Designing a minibinder for an MBL fold metallo-hydrolase

The target is an MBL fold metallo-hydrolase from Gammaproteobacteria.

Target sequence: MTHSLSIDVFNPGPASIFPVSSVLISGEREAVLIDAQFQRNDAEALVEKIKAGGRKLTTIYISHSDPDYYFGLDTLHTAFPEAKIIASAPTVAAIEATKEIKLAYWGPQLKDNVPKAILVPEVLDGDRFELEGHTLQIIGLDGATPARSLVWIDSLKAVVGGFLYKRINMCGLRTQQH

Starting binder: MIVERIGNKIRITGPDLDDLYKILLENGYEADLDGDTLIIFLKFPVEIEDNAIIFEDEEDERR

Predicted structure:
């Protein structure tokens, strides 16, 4: 009997400069991470979450070329050196073209949380990869924002990627990420 | 891109939604795409978090 996948969303909280969620997708023995955080301390917290889950991290997929999604790769790679780090060809190209400018701009603002190195993903061959026999399909590559992609997980009927969920409360209660 | 829940509808606003629209239709979901706005009409509420929408709904709970 095939074990179903589970999804855990990691949000670093409002203390982060730009709180961007990462998504951990876990099977029975292995896991995949979508996006790697911005600040080193947030990536370190994500490392601890992944370790606590007890699965082998096999793949880190970067869905977007903005540093919010990939600066934490240095921290993740140090903790999980066997995990393959991939992104779509347009995402890799955009990271290569902009990484030095983005580091120069954000480095002073990140202070002690600047990454020790900028890691660039390898290009994903094709438009999909697997986690324990489940397909993760990359979509959204045609059009105006090819350096951003979404991941469709058919066995869960789920889409993951770089989007912001806007919650509405009747009393204006602020319990959501901004 | 921005995701909003409006009752049993999900509204996604952003660029480049054609592939998601096609996959949703292929999986039997009712959806309309008009420019940068995708509206998905669901029979039951679905789980939405930052960076994740799980369309596998609660209809199996009727069993």
């Amino acid at each position: 009997m095939t074990h179903s996948l589970s999804i855990d969303v990691f949000n670093p909280g409002p203390a982060s400069i730009f709180p961007v969620s990462s998504v951990l997708i876990s099977g029975e023995r292995e896991a995949v991470l979508i996006d790697a955080q911005f600040q080193r301390n947030d990536a370190e917290a994500l490392v601890e979450k992944i370790k606590a889950g007890g699965r082998k991290l096999t793949t880190i997929y970067i869905s977007h070329s903005d540093p919010d999604y990939y600066f934490g790769l240095d921290t993740l790679h140090t903790a999980f050196p066997e995990a393959k780090i991939i992104a779509s060809a347009p995402t890799v190209a955009a990271i290569e073209a902009t990484k030095e400018i983005k580091l120069a701009y954000w480095g002073p603002q990140l202070k002690d949380n600047v990454p020790k190195a900028i890691l660039v993903p390898e290009v994903l061959d094709g438009d999909r990869f697997e986690l324990e026999g489940h397909t993760l399909q990359i979509i959204g590559l045609d059009g105006a924002t090819p350096a951003r992609s979404l991941v469709w997980i058919d066995s869960l009927k789920a889409v993951v990627g770089g989007f912001l969920y806007k919650r509405i409360n009747m009393c204006g209660l602020r319990t959501q990420q901004h | 891109m921005i995701v909003e829940r409006i009752g049993n509808k999900i509204r996604i606003t952003g660029p480049d939604l054609d592939d998601l629209y096609k996959i949703l239709l292929e999986n039997g979901y009712e959806a309309d795409l008009d420019g940068d706005t995708l509206i998905i009409f669901l029979k039951f509420p679905v789980e939405i978090e930052d960076n994740a929408i799980i369309f596998e709904d609660e209809e199996d709970e009727r069993r």

All structures and binding outcomes here are computed predictions, not laboratory measurements.

1. Q: How does the binder fare with L to V at position 20 and L to A at position 24? A: It scores far below the starting design, which remains the running best. In the binder's first helix, L20 rests against target I139 and V159, while L24 grazes target W152. The mutant has no reliable placement, perhaps because the smaller side chains leave this hydrophobic surface underfilled.

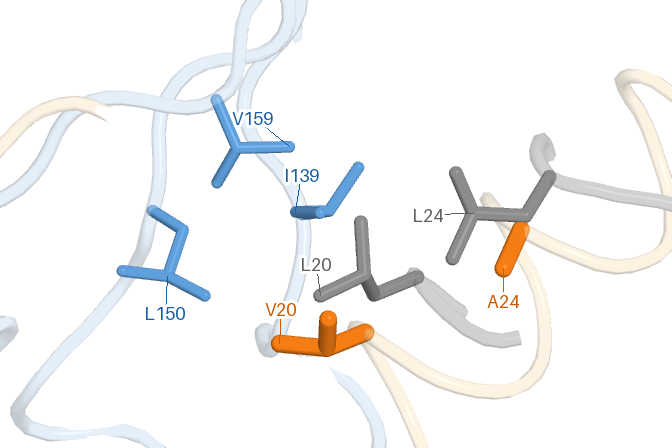
L to V at position 20 and L to A at position 24, with old side chains gray, new ones orange, and target I139, L150 and V159 blue. Here and below, any dashes link polar atoms that lie close in one sampled model; the text counts only contacts that most of the models share.

2. Q: What follows from Y to W at position 29 and I to T at position 53? A: The mutant comes out far behind in the prediction. Binder Y29, in a loop, only brushes target K157, but I53, in the fifth strand, pairs its backbone with target V159 and lies against V159 and F163. Polar threonine may suit that greasy site poorly, though the model cannot place the mutant well enough to tell.

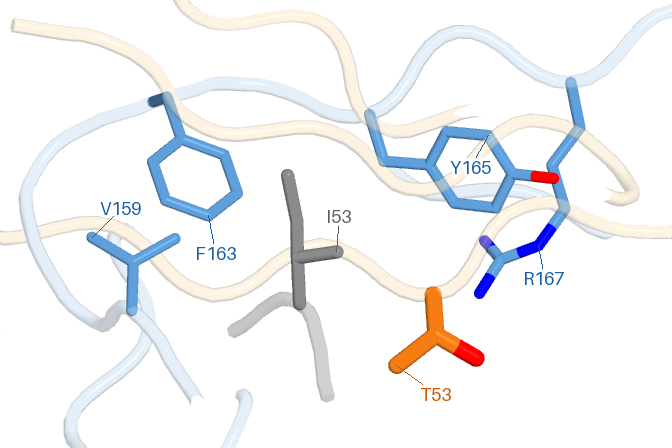
I to T at position 53, overlaid on the earlier pose, with target V159, F163, Y165 and R167.

3. Q: What about D to R at position 19 with F to Y at position 55? A: This pair scores far below the running best. Binder D19 hydrogen-bonds to the backbone of target G140, despite the like charge of target D142 nearby. Binder F55 nestles against target W152, K157 and V159. Arginine could ease the repulsion but cannot accept that hydrogen bond, and tyrosine adds a hydroxyl to a largely nonpolar site. No clear binding mode emerges.

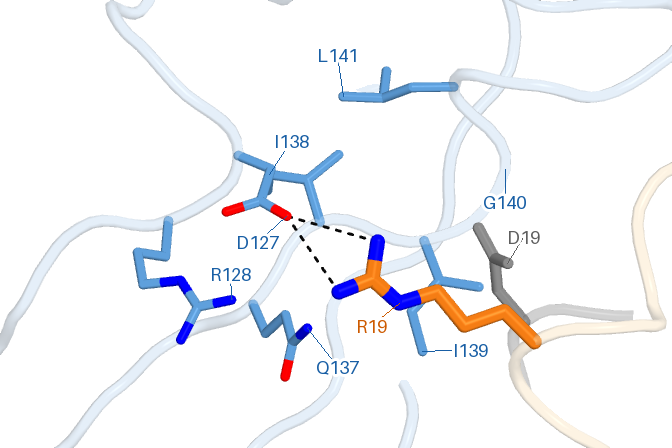
D to R at position 19, near target I139, G140 and L141.

4. Q: How do L to I at position 20 and E to D at position 49 compare? A: They come out behind in the prediction. Binder I20 touches target L150 instead of I139 and V159, while D49 keeps the loop's contact with target V9. Binder V3 also loses its backbone hydrogen bond to target K166. Leucine's shape, beyond its hydrophobicity, may matter at position 20.

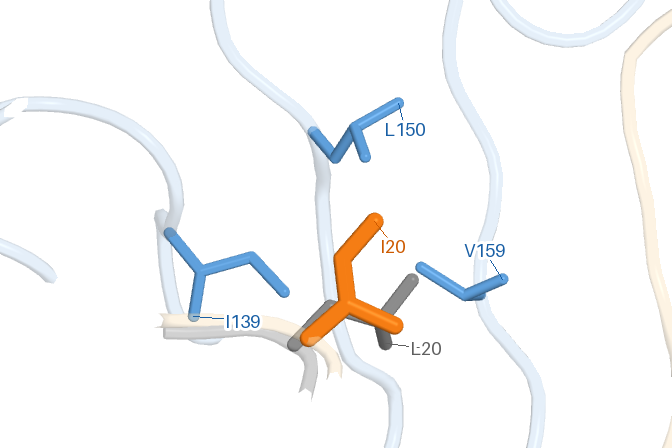
L to I at position 20, with target I139, L150 and V159.

5. Q: What happens with D to I at position 16 and F to H at position 55? A: The mutant scores far below the running best. Binder D16 hydrogen-bonds to a target loop, through the backbone of A144 and T145 and the T145 side chain. Isoleucine's side chain cannot do this, and histidine makes the ring at 55 smaller and more polar. Either could explain why the model finds no dependable pose.

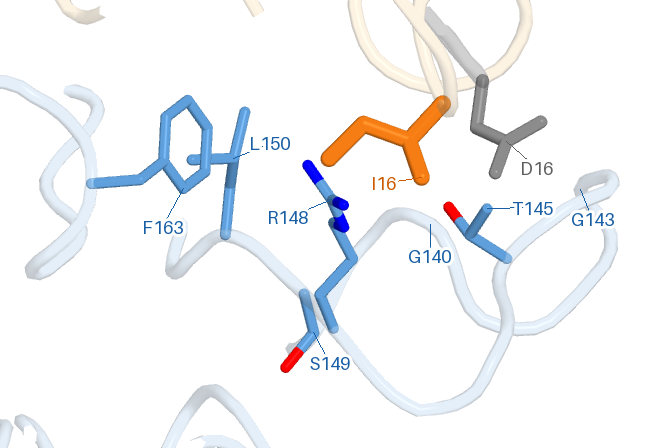
D to I at position 16, near target G143, T145 and R148.

6. Q: Where do D to S at position 19 and Y to R at position 29 leave the design? A: Behind in the prediction. Binder S19 merely skims target I139 and G140, without aspartate's hydrogen bond, and R29 makes no lasting contact. Any relief from removing the charge near target D142 apparently fails to offset the losses.

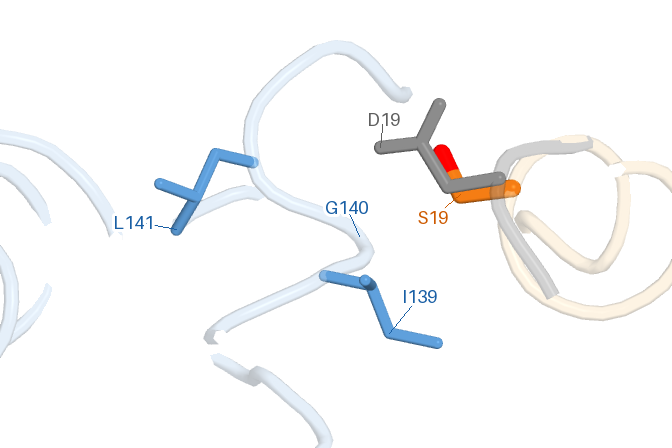
D to S at position 19, with target I139, G140 and L141.

7. Q: What is the effect of D to I at position 19 and L to F at position 24? A: The mutant lands far behind in the prediction. Its position on the target is uncertain, but isoleucine cannot replace binder D19's hydrogen bond to target G140, and phenylalanine may crowd the space beside target W152.

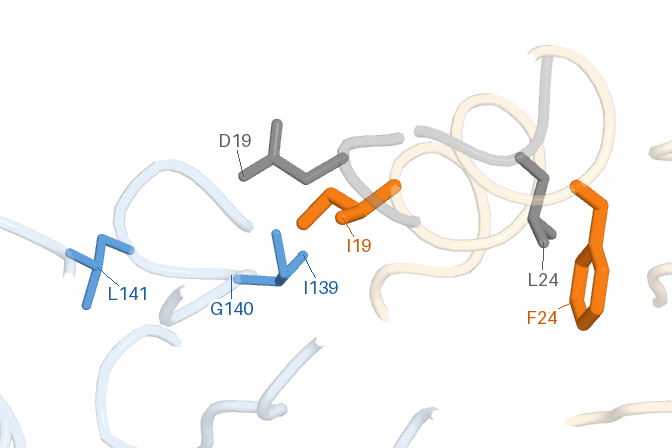
D to I at position 19 and L to F at position 24, with target I139, G140 and L141.

8. Q: How do V to W at position 3 and D to F at position 16 perform? A: They score far below the running best. In the binder's first strand, backbone pairing at position 3 shifts from target L164 and K166 to Y165 and R167. Binder F16 covers the target loop from G143 to T145 and reaches R148, but aspartate's hydrogen bonds vanish, as do those from binder D50 to target N11 and binder N51 to target S21. The added bulk seems a poor substitute for these polar links.

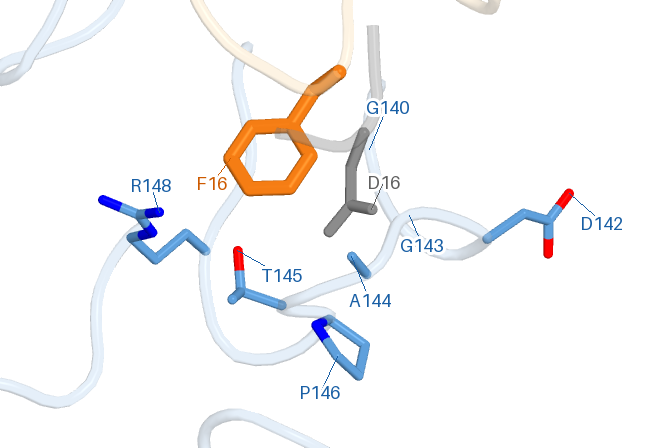
D to F at position 16, with target G143, A144, T145 and R148.

9. Q: What results from D to N at position 50 and E to Y at position 56? A: The mutant comes out ahead in the prediction and becomes the running best, carrying both mutations forward. Binder D50 hydrogen-bonded to target N11, whereas N50 bonds to the backbone of target K166. Binder Y56 gives up glutamate's contact with target K157 and finds no stable replacement. The first strand also resettles: binder M1 gains backbone pairing with target F163 and contacts with R148 and L164, while binder V3 leaves its pairing with K166. The neutral amide, which can both donate and accept hydrogen bonds, may help, but neither mutation is tested alone.

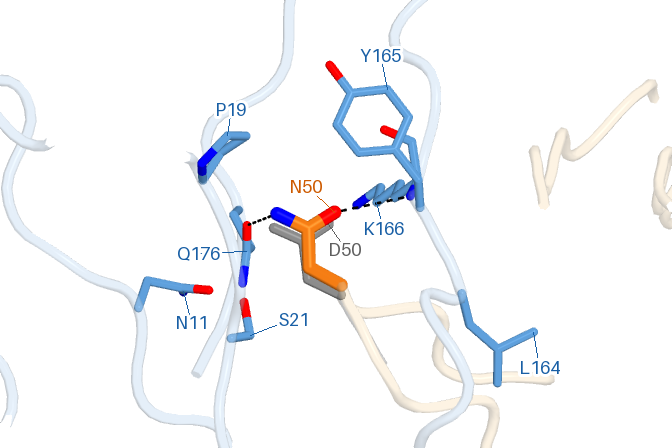
D to N at position 50, with target N11, Y165 and K166.

10. Q: What about I to F at position 23 with I to L at position 53? A: This mutant scores far below the running best. Binder I23, in the first helix, fits against target I139 and W152, and binder I53 against target V159. Both replacements are hydrophobic, yet no convincing complex forms in the model, suggesting that size and branching matter here.

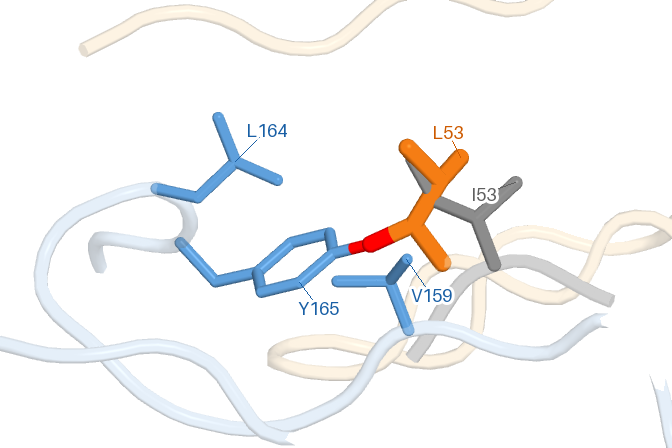
I to L at position 53, with target V159, L164 and Y165.

11. Q: How does the design respond to N to V at position 27 and E to Q at position 49? A: It falls behind in the prediction. Binder N27 hydrogen-bonds to target K157, which V27 can only lean against. Binder Q49 still touches target V9, so the missing hydrogen bond is the more visible explanation.

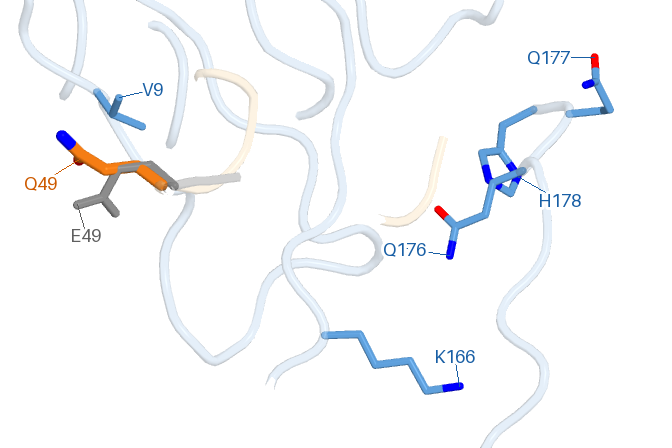
E to Q at position 49, near target V9 and K166.

12. Q: What comes of V to L at position 3 and I to D at position 48? A: They score far below the running best. Binder V3 by now pairs with target Y165 and R167 and touches L164, while binder I48 lies along target K166 and hydrogen-bonds to it through the backbone. The mutant's pose is unresolved. Leucine favors strands less than valine does, and aspartate removes a nonpolar contact, so either may contribute.

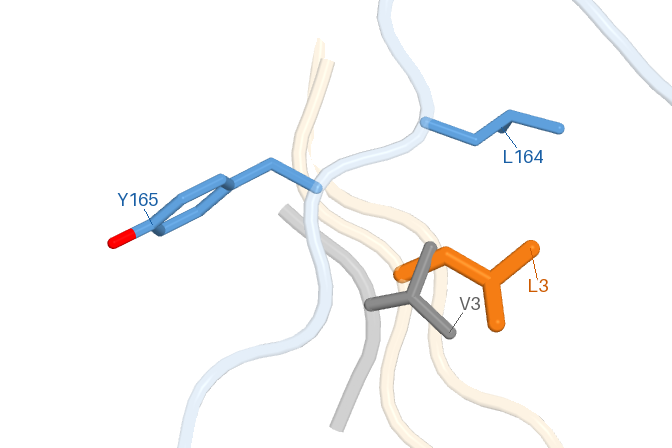
V to L at position 3, overlaid on the earlier pose, with target L164 and Y165.

13. Q: How do I to V at position 48 and N to G at position 51 fare? A: The mutant scores above the running best and takes its place, with both mutations kept. Binder V48 still touches target K166, though the hydrogen bond goes. Binder G51 sheds asparagine's contacts with target S21, V23, D35 and F163 but retains backbone pairing with G161 and L164. Elsewhere, binder M1, L24 and F55 gain contacts with target F163, W152 and V159, respectively. A smaller, more flexible loop may let the hydrophobic face seat better, although the credit cannot be divided.

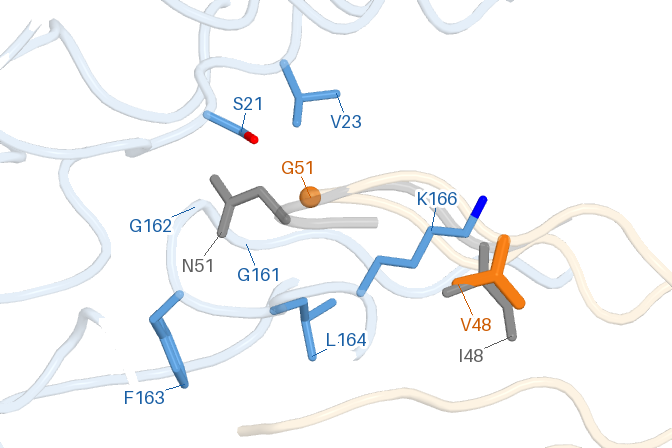
N to G at position 51 and I to V at position 48, with target S21, V23, G161, L164 and K166.

14. Q: What happens with D to N at position 16 and K to R at position 22? A: The pair comes out behind in the prediction. Binder N16 keeps the hydrogen bonds to target A144 and T145 and adds one to the R148 backbone, while binder P15 loses contact with R148. Position 22 stays clear of the target either way. Aspartate's charge may suit this loop better, but the contacts do not settle the cause.

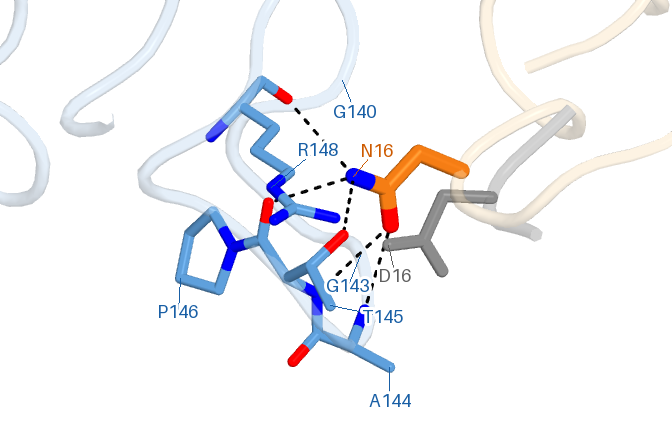
D to N at position 16, with target A144, T145 and R148.

15. Q: What is the outcome of I to M at position 2 and V to L at position 3? A: The mutant scores far below the running best. Binder position 2 moves from target R167 to L164 and K166, and the backbone pairing at position 3 slips from target Y165 and R167 to L164 and K166. The original beta-branched residues may hold this strand in place better.

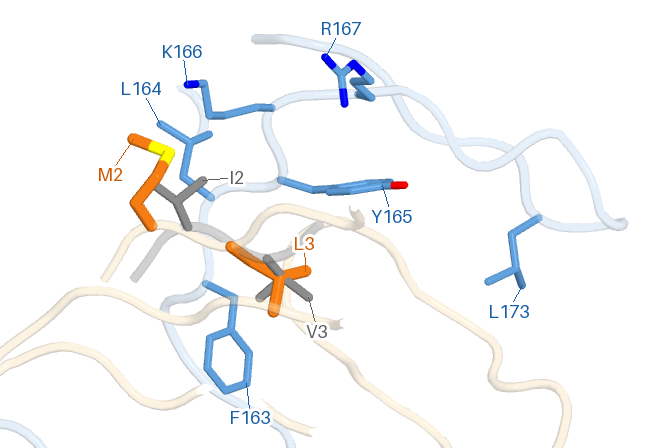
V to L at position 3 and I to M at position 2, with target L164, Y165, K166 and R167.

16. Q: How do Y to W at position 29 and I to R at position 54 compare? A: They trail in the prediction. Binder W29 loses tyrosine's faint contact with target K157. Binder R54 keeps touching target A158 and hydrogen-bonds to the L156 backbone, but abandons isoleucine's contact with target I7. Binder M1 also switches its pairing from target F163 and Y165 to L164. The new polar bond probably does not repay the lost nonpolar fit.

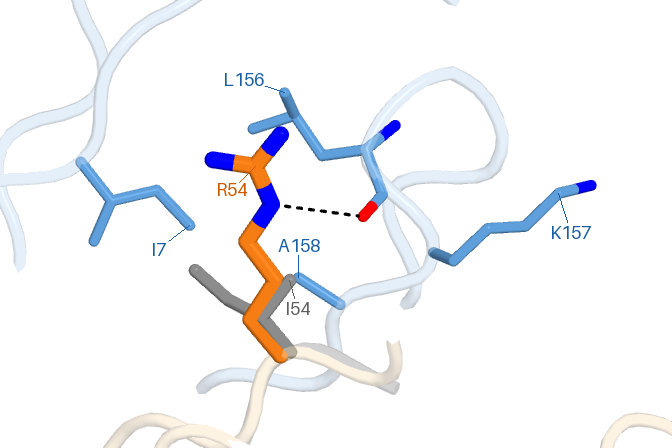
I to R at position 54, with target I7, L156, K157 and A158.

17. Q: What follows from A to F at position 52 and F to E at position 55? A: The mutant comes out far behind in the prediction. Binder A52 lightly touches target I7, V9, V159, V160 and L164, perhaps leaving no room for a ring. Glutamate at 55 replaces the aromatic contact with target W152 and V159 with a charge. The model cannot dock this mutant with confidence.

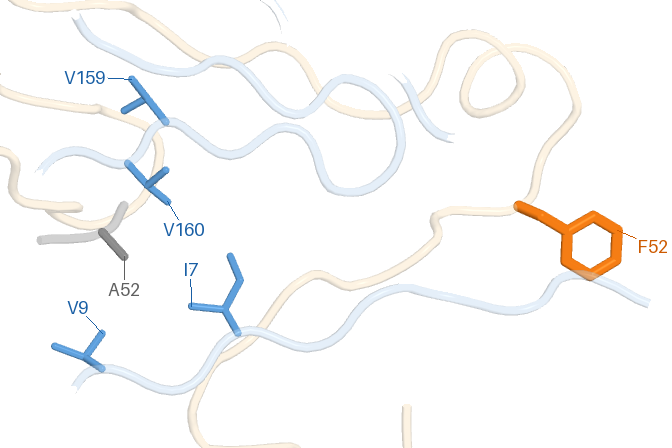
A to F at position 52, overlaid on the earlier pose, with target I7, V9, V159 and V160.

18. Q: What about N to Q at position 50 with I to L at position 53? A: It scores below the running best. Binder Q50 keeps the hydrogen bond to the target K166 backbone, adds one to the P19 backbone, and touches N11 and Y165. Binder L53 preserves both pairing and side-chain contact with target V159. These contacts do not explain the decline.

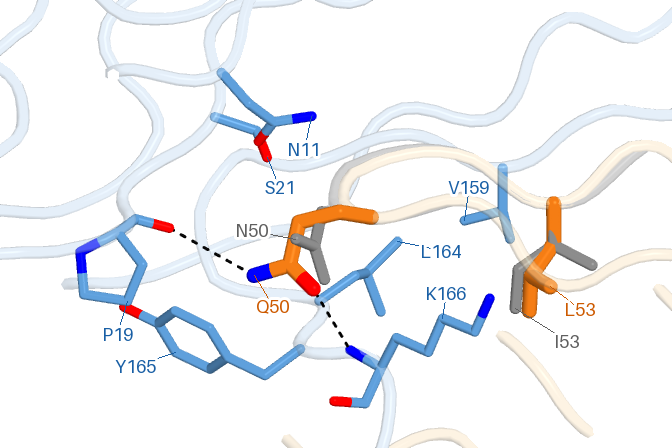
N to Q at position 50 and I to L at position 53, with target N11, P19, V159 and K166.

The overall best is the mutant from trial 13, which has a confidently predicted interface and scores above the start. It carries I to V at position 48, D to N at position 50, N to G at position 51 and E to Y at position 56.

Final binder: MIVERIGNKIRITGPDLDDLYKILLENGYEADLDGDTLIIFLKFPVEVENGAIIFYDEEDERR

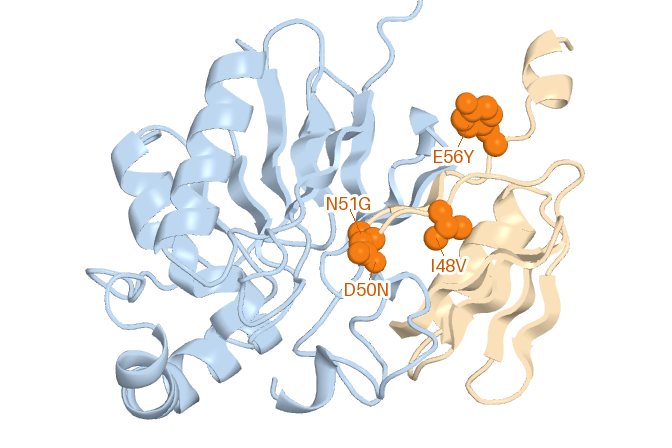
The final complex, with the target pale blue, the binder pale orange, and side chains that differ from the start as orange spheres.

What does this target want? The predictions favor backbone pairing, from binder M1 and V3 to target F163, Y165 and R167, and from binder G51, I53 and F55 to target G161, L164, V159 and K157. Beta-branched residues appear to suit binder positions 2, 3, 53 and 54. Closely fitting hydrophobic side chains, binder L20, I23, L24, I53 and F55, cover target I139, W152 and V159, while binder I54 meets target I7 and A158.

Around this surface, the predictions favor short polar side chains: binder D16 for target A144 and T145, D19 for target G140, N27 for target K157 and N50 for the target K166 backbone. Binder E4 adds a salt bridge to target R167, and small residues suit binder positions 48, 51 and 52.

Because mutations come in pairs, single-position lessons remain inferences. Within that limit, the predictions argue against replacing either aspartate, shrinking or enlarging the helix's hydrophobic residues, making positions 53 to 55 more polar, or adding bulk at positions 3 and 52.